Biochemist: The target is a DinB-like domain-containing protein from Flavobacteriales: MEESLQELVELTKRYHDYLITLDEDTVNESKEGKWSINEEIIHLVLSISPIIRALKMPKFQIRLLFGTASRPVYSFSEVEKIYREELGQGAVAPKYYEPKKNKFNTSKELYDKWLNKTLELEKLLNKWDQNDLDKVLLPHPSLGKLTISELVHFTLIHSKSHLLKVKNPETF

The starting binder is a nanobody, numbered sequentially along its chain: QVQLQESGGGLVQAGGSLRLSCAVSGIIFSPNAMYWYRQAPGKQRELVAIISTSGGTYYADSAKGRFTISRDNTKNTVYLQMDNLKPEDTAVYYCNALKFFINYWGQGTQVTVSS

This is the structural model for those sequences.
């Protein structure tokens, strides 16, 4: 889990620095059937926010509501396989995760929020012991119940998938 | 788009009973958890009871042994049976639903226990 969290934070910082260099027309341009760059970032903010809210709950409530895993924790590669299989089945994000028309005053404000939520996630996870991270379950709308560690792997994999749509020839 | 409607509050004498109901409608008709909270005048809102989708329950110490939370999945309704009521139970009681770690609140129902 720790390596995925480090990579997620680093990736977010790199993209934050890149995105603030782009003009508003570029980041808001929407082509037929595709999200704009800013819509991709809004989606990532919406995707990480439920995890942050869950980690702010009293731990006893999380265990009461969702239980703990009796199975071995999935590896990064196992989570990656699960995500790709879900995409291959034509999974559609819940309406909650679709980017909203509500806008920030500036694109930089959006990118700052994205970075701040990623850093908040890191801060919250650092307060958990490793055994709980590997056993405490949270529901995912498409994947079912995953441990907190597996959700961190998923967050990185999901973020990479969407950031590939944010064109930067030198990043990928 | 989620609506929670509490009912069943009112005035009751100490030692009496009330049954609160909370009907859930809209998009969230199968929440991850349902809660009852209460807030007395000048006090912070406090947790009273939780019921999970699997039927697991939790009670605050002030409610344990006197209050019972239950749910009827066919009616999308959760109940709080309150027995042996005491004047310190006087509060606005709020229903709360958890879905995708977002809390949805009802408007509350007043419970007043006279001595």

Where do they meet?

Structural biologist: On a largely hydrophobic surface, where the target's helical residues from Pro50 to Phe66 lie near its Leu138 and Pro139. All structures and outcomes here are model predictions, untested by experiment. Each candidate edits the incumbent, the best binder so far.

Biochemist: Take tyrosine 35 to leucine, serine 52 to aspartate, tyrosine 58 to phenylalanine and isoleucine 102 to valine. Tyr35 hydrogen-bonds to target Gln61; the others touch its Leu65, Phe60, and Arg53 and Tyr96, respectively. Does binding survive intact?

Structural biologist: No, it is predicted to weaken sharply, with no reliable pose. Losing the hydrogen bond or placing charge beside Leu65 could be responsible.

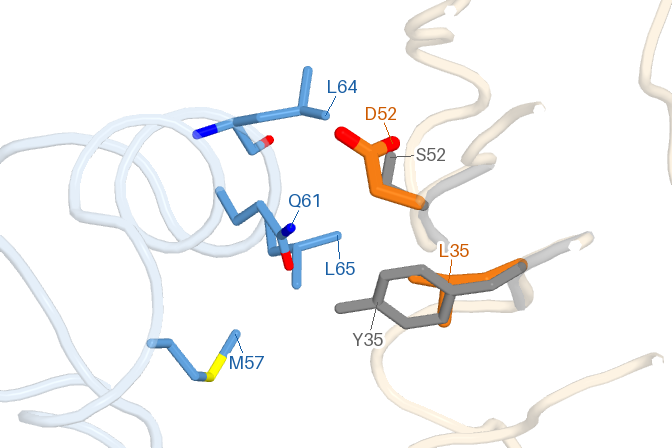
Tyrosine 35 to leucine and serine 52 to aspartate, overlaid on the earlier pose near Gln61 and Leu65, with old side chains gray, new ones orange and target residues blue. Each close-up shows one of several predicted models, with close polar atoms joined by dashes; the discussion ignores those that don't recur across predictions.

Biochemist: Next, alanine 33 to serine and phenylalanine 100 to tyrosine. Ala33 touches target Leu65; Phe100 meets target Pro141 and bonds through its backbone to Arg53. Is affinity enhanced?

Structural biologist: No, predicted affinity is greatly diminished, and placement is uncertain. Either added hydroxyl might be costly to bury.

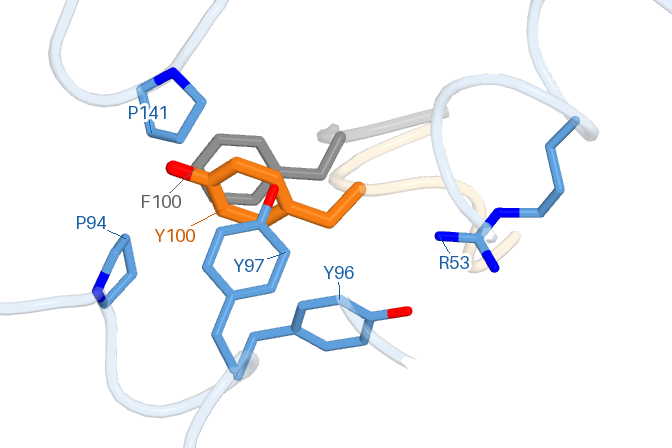
Phenylalanine 100 to tyrosine, overlaid on the earlier pose near Arg53, Tyr96 and Pro141.

Biochemist: Ile50, in CDR2, rests against target Gln61 and Leu64. Does isoleucine 50 to threonine bind better?

Structural biologist: No, far worse in the model, which cannot dock it convincingly. Threonine is probably too small and polar to cover Leu64.

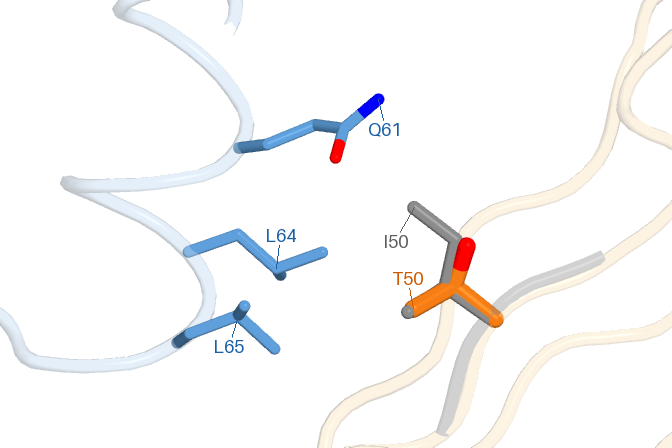
Isoleucine 50 to threonine, overlaid on the earlier pose near Gln61 and Leu64.

Biochemist: Leu98, in CDR3, touches target Met57. Does binding survive leucine 98 to tryptophan?

Structural biologist: No, it is expected to weaken greatly, and no dependable pose emerges. The large indole may not fit.

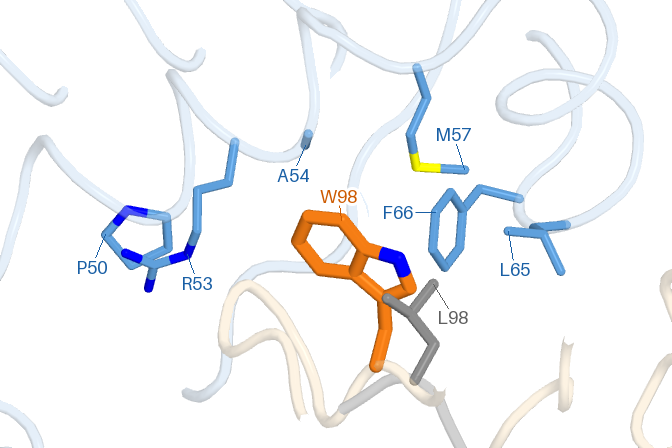
Leucine 98 to tryptophan, near Met57 and Phe66.

Biochemist: Does alanine 33 to glycine, removing CDR1's methyl against target Leu65, enhance affinity?

Structural biologist: Yes, predicted affinity is enhanced, making this the incumbent. Gly33 only grazes Leu65, while binder Tyr35 now packs against Gln61 besides bonding to it. The extra room may let the surfaces settle together.

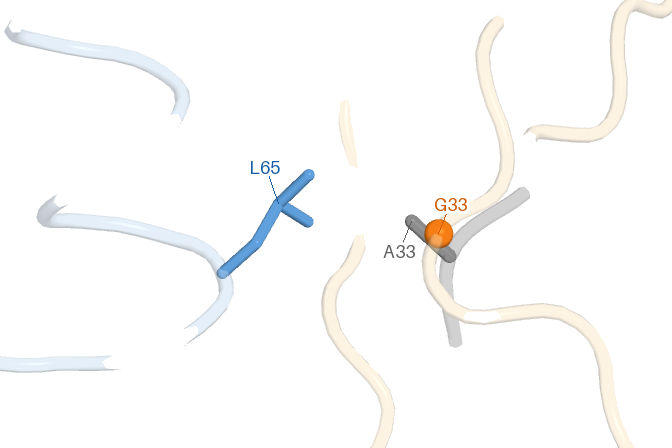
Alanine 33 to glycine, beside Leu65.

Biochemist: Now tyrosine 35 to asparagine with phenylalanine 101 to tyrosine. Tyr35 holds target Gln61, and Phe101 nestles among the target's Pro50, Arg53, Ala54, Met57, Phe66, Leu138 and Pro139. Better binding?

Structural biologist: No, far worse by prediction, without a trustworthy pose. Asparagine may fall short of Gln61, or the greasy pocket may resist a hydroxyl.

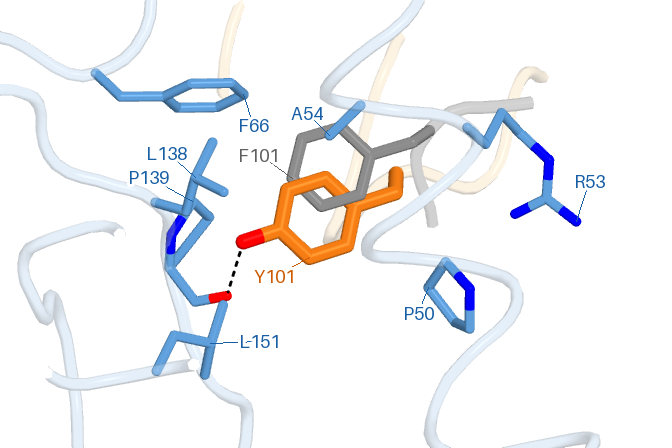
Phenylalanine 101 to tyrosine, among Pro50, Ala54, Phe66 and Leu138.

Biochemist: Consider phenylalanine 29 to serine and glycine 56 to asparagine. Phe29 has no lasting contact, and Gly56 just brushes target Leu64. Does binding survive?

Structural biologist: Yes, and it is predicted to improve, so both are kept. Asn56 packs against Leu64 and hydrogen-bonds to its backbone. That plausibly explains the gain, since Ser29 makes no steady contact, though neither edit appears alone.

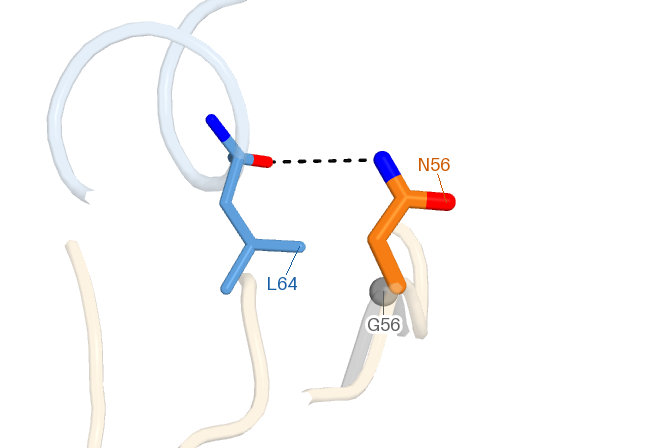
Glycine 56 to asparagine, beside Leu64.

Biochemist: Does leucine 98 to isoleucine, against target Met57, enhance affinity?

Structural biologist: No, computed affinity is diminished. Ile98 still touches Met57, and binder Phe100 and Ile102 even gain contacts with target Pro141 and Tyr96. The contacts don't explain the loss; branching nearer the backbone may fit less comfortably.

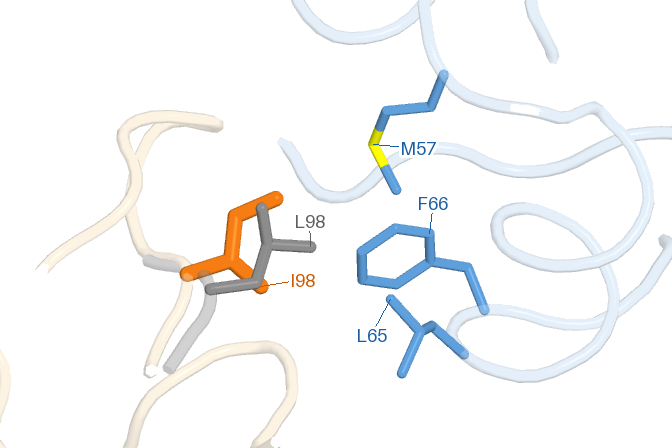
Leucine 98 to isoleucine, near Met57, Leu65 and Phe66.

Biochemist: Next come asparagine 32 to phenylalanine, lysine 99 to arginine, phenylalanine 100 to arginine and asparagine 103 to histidine. Asn32 touches target Phe66, Phe100 engages target Arg53 and Tyr96, and the others lack steady partners. Better binding?

Structural biologist: Yes, better in the model, and all carry forward. Phe32 reaches both Phe66 and Pro139, plausibly extending the hydrophobic contact. Arg100 keeps the backbone bond to Arg53 and the packing on Tyr96, while Arg99 and His103 remain unengaged. The credit can't be divided.

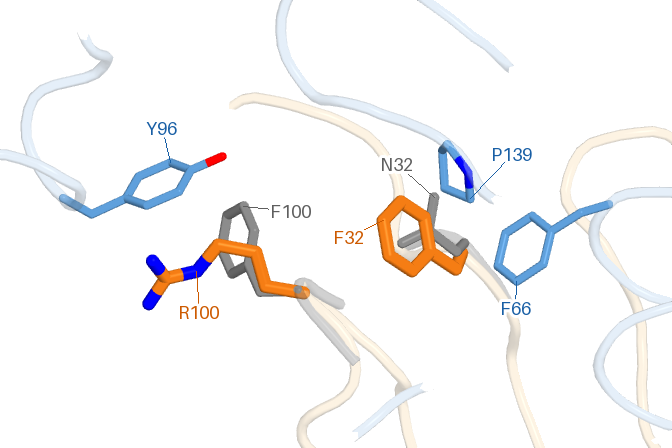
Phenylalanine 100 to arginine and asparagine 32 to phenylalanine, near Phe66, Tyr96 and Pro139.

Biochemist: Does binding survive serine 52 to alanine, beside target Leu65, with phenylalanine 101 to leucine in the pocket?

Structural biologist: No, it is predicted to weaken. Ala52 still meets Leu65. Leu101 retains Pro50, Ala54 and Phe66 and makes a backbone bond to Arg53, but loses Met57, Leu138 and Pro139, suggesting an underfilled pocket. Binder Asn56 also loses its hydrogen bond.

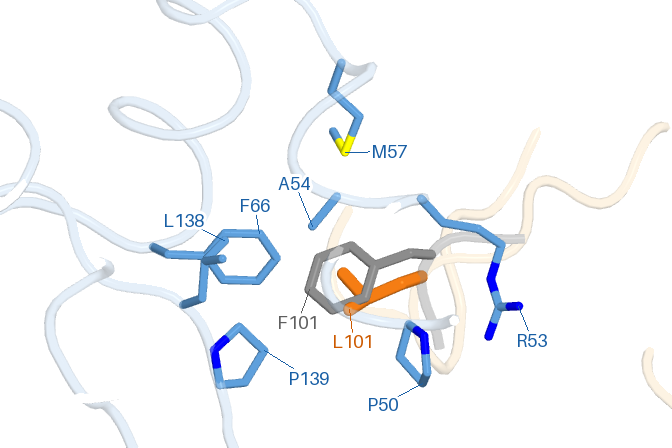
Phenylalanine 101 to leucine, among Pro50, Met57, Phe66 and Leu138.

Biochemist: Take serine 52 to asparagine, asparagine 56 to isoleucine, leucine 98 to aspartate and phenylalanine 101 to tyrosine. The originals contact the target's Leu65, Leu64, Met57 and pocket, respectively. Is affinity enhanced?

Structural biologist: No, expected affinity is greatly diminished, with the pose unresolved. Among several suspects, a carboxylate beside Met57 and a hydroxyl in the pocket both put polarity into hydrophobic surroundings.

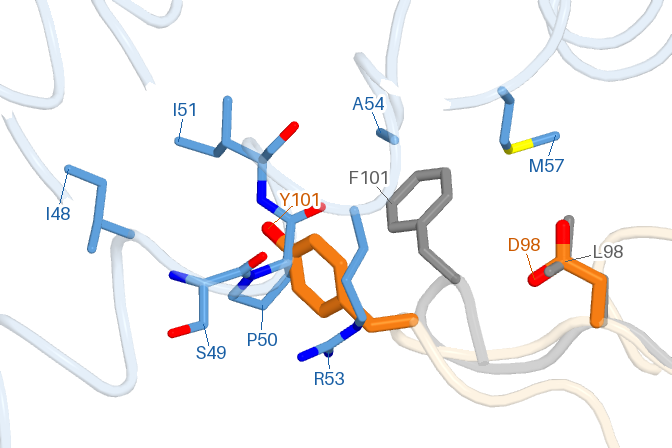
Phenylalanine 101 to tyrosine and leucine 98 to aspartate, overlaid on the earlier pose near Pro50, Arg53 and Met57.

Biochemist: What about tyrosine 35 to aspartate, serine 52 to arginine, leucine 98 to tyrosine and phenylalanine 101 to methionine? Those positions meet the target's Gln61, Leu65, Met57 and pocket. Better binding?

Structural biologist: No, the prediction is far worse and offers no credible placement. New charges, crowding at Met57 or the missing pocket ring could each contribute.

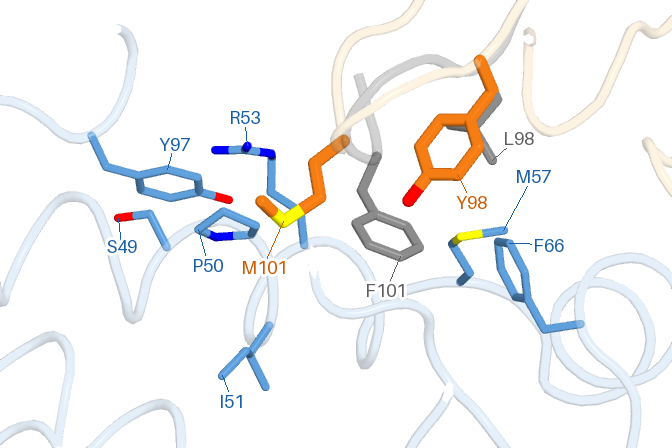
Phenylalanine 101 to methionine and leucine 98 to tyrosine, overlaid on the earlier pose near Pro50, Met57 and Phe66.

Biochemist: Does binding survive glycine 33 to isoleucine, where glycine skims target Leu65, plus phenylalanine 101 to tryptophan in the pocket?

Structural biologist: No, modelled binding weakens sharply. Ile33 touches Leu65 and Phe66, and Trp101 keeps the pocket contacts. But binder Phe32 loses Phe66 and Pro139, and Asn56 loses its hydrogen bond. Added bulk at either position may displace its neighbors.

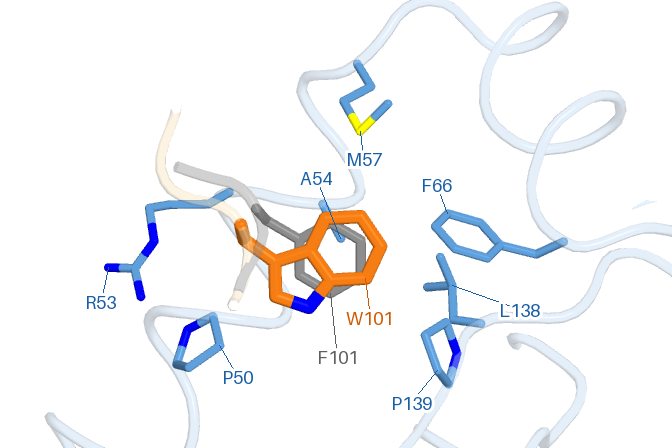
Phenylalanine 101 to tryptophan, among Pro50, Met57, Phe66 and Pro139.

Biochemist: Now proline 31 to isoleucine, serine 54 to glutamate, glycine 55 to aspartate and tyrosine 58 to phenylalanine. Only Tyr58 has a steady partner, target Phe60. Is affinity enhanced?

Structural biologist: Yes, enhanced by prediction, giving a new incumbent. Glu54 forms a salt bridge with target Lys145, Phe58 stays against Phe60, and Ile31 and Asp55 make no lasting contact. The charge pair may drive the gain, though it isn't isolated. Asn56's hydrogen bond disappears, so it seems dispensable.

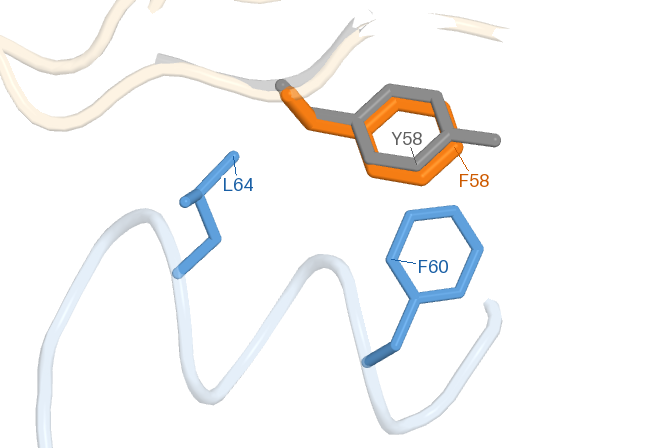
Tyrosine 58 to phenylalanine, near Phe60 and Leu64.

Biochemist: Consider phenylalanine 58 to leucine, arginine 100 to valine, phenylalanine 101 to isoleucine and isoleucine 102 to leucine. Phe58 touches target Phe60, Arg100 its Arg53 and Tyr96, Phe101 the pocket, and Ile102 its Arg53. Better binding?

Structural biologist: No, far worse as computed, and the pose is doubtful. Trading both rings for smaller side chains probably leaves gaps, although the other edits may contribute.

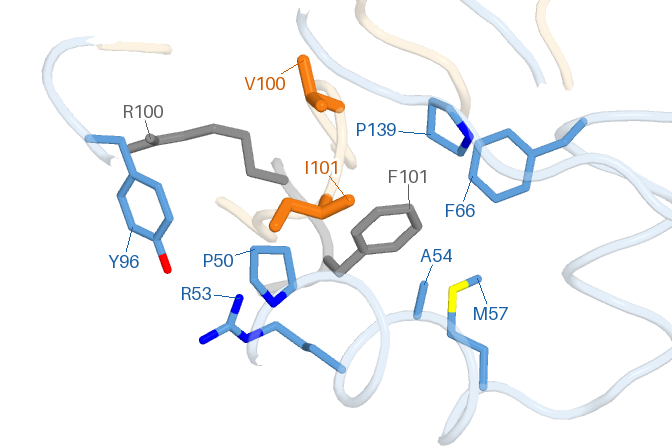
Phenylalanine 101 to isoleucine and arginine 100 to valine, near Arg53, Phe66 and Tyr96.

Biochemist: Which design comes out best?

Structural biologist: The incumbent that introduced Glu54, predicted to bind far better than the start, with a confidently modelled interface: QVQLQESGGGLVQAGGSLRLSCAVSGIISSIFGMYWYRQAPGKQRELVAIISTEDNTFYADSAKGRFTISRDNTKNTVYLQMDNLKPEDTAVYYCNALRRFIHYWGQGTQVTVSS

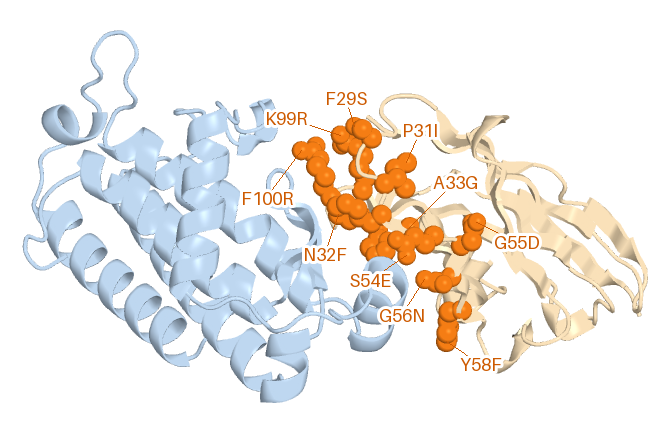
The final complex, target pale blue and binder pale orange, with side chains that differ from the start as orange spheres.

Biochemist: So what does this target want from a binder?

Structural biologist: The predictions favor Phe101 in the hydrophobic pocket, though its replacements always came with other edits. Around it, they favor Leu98 against target Met57, Ile50 against Leu64, Tyr35 bonding to Gln61, glycine at 33, and small Ser52 beside Leu65. The best design also has binder rings at 32 and 58 against target Phe66 and Phe60, a backbone bond from 100 to Arg53, Ile102 against that same arginine, and Glu54 paired with Lys145. The predictions argue against reshaping Leu98, making 50 small and polar, and probably adding bulk or charge within the hydrophobic center.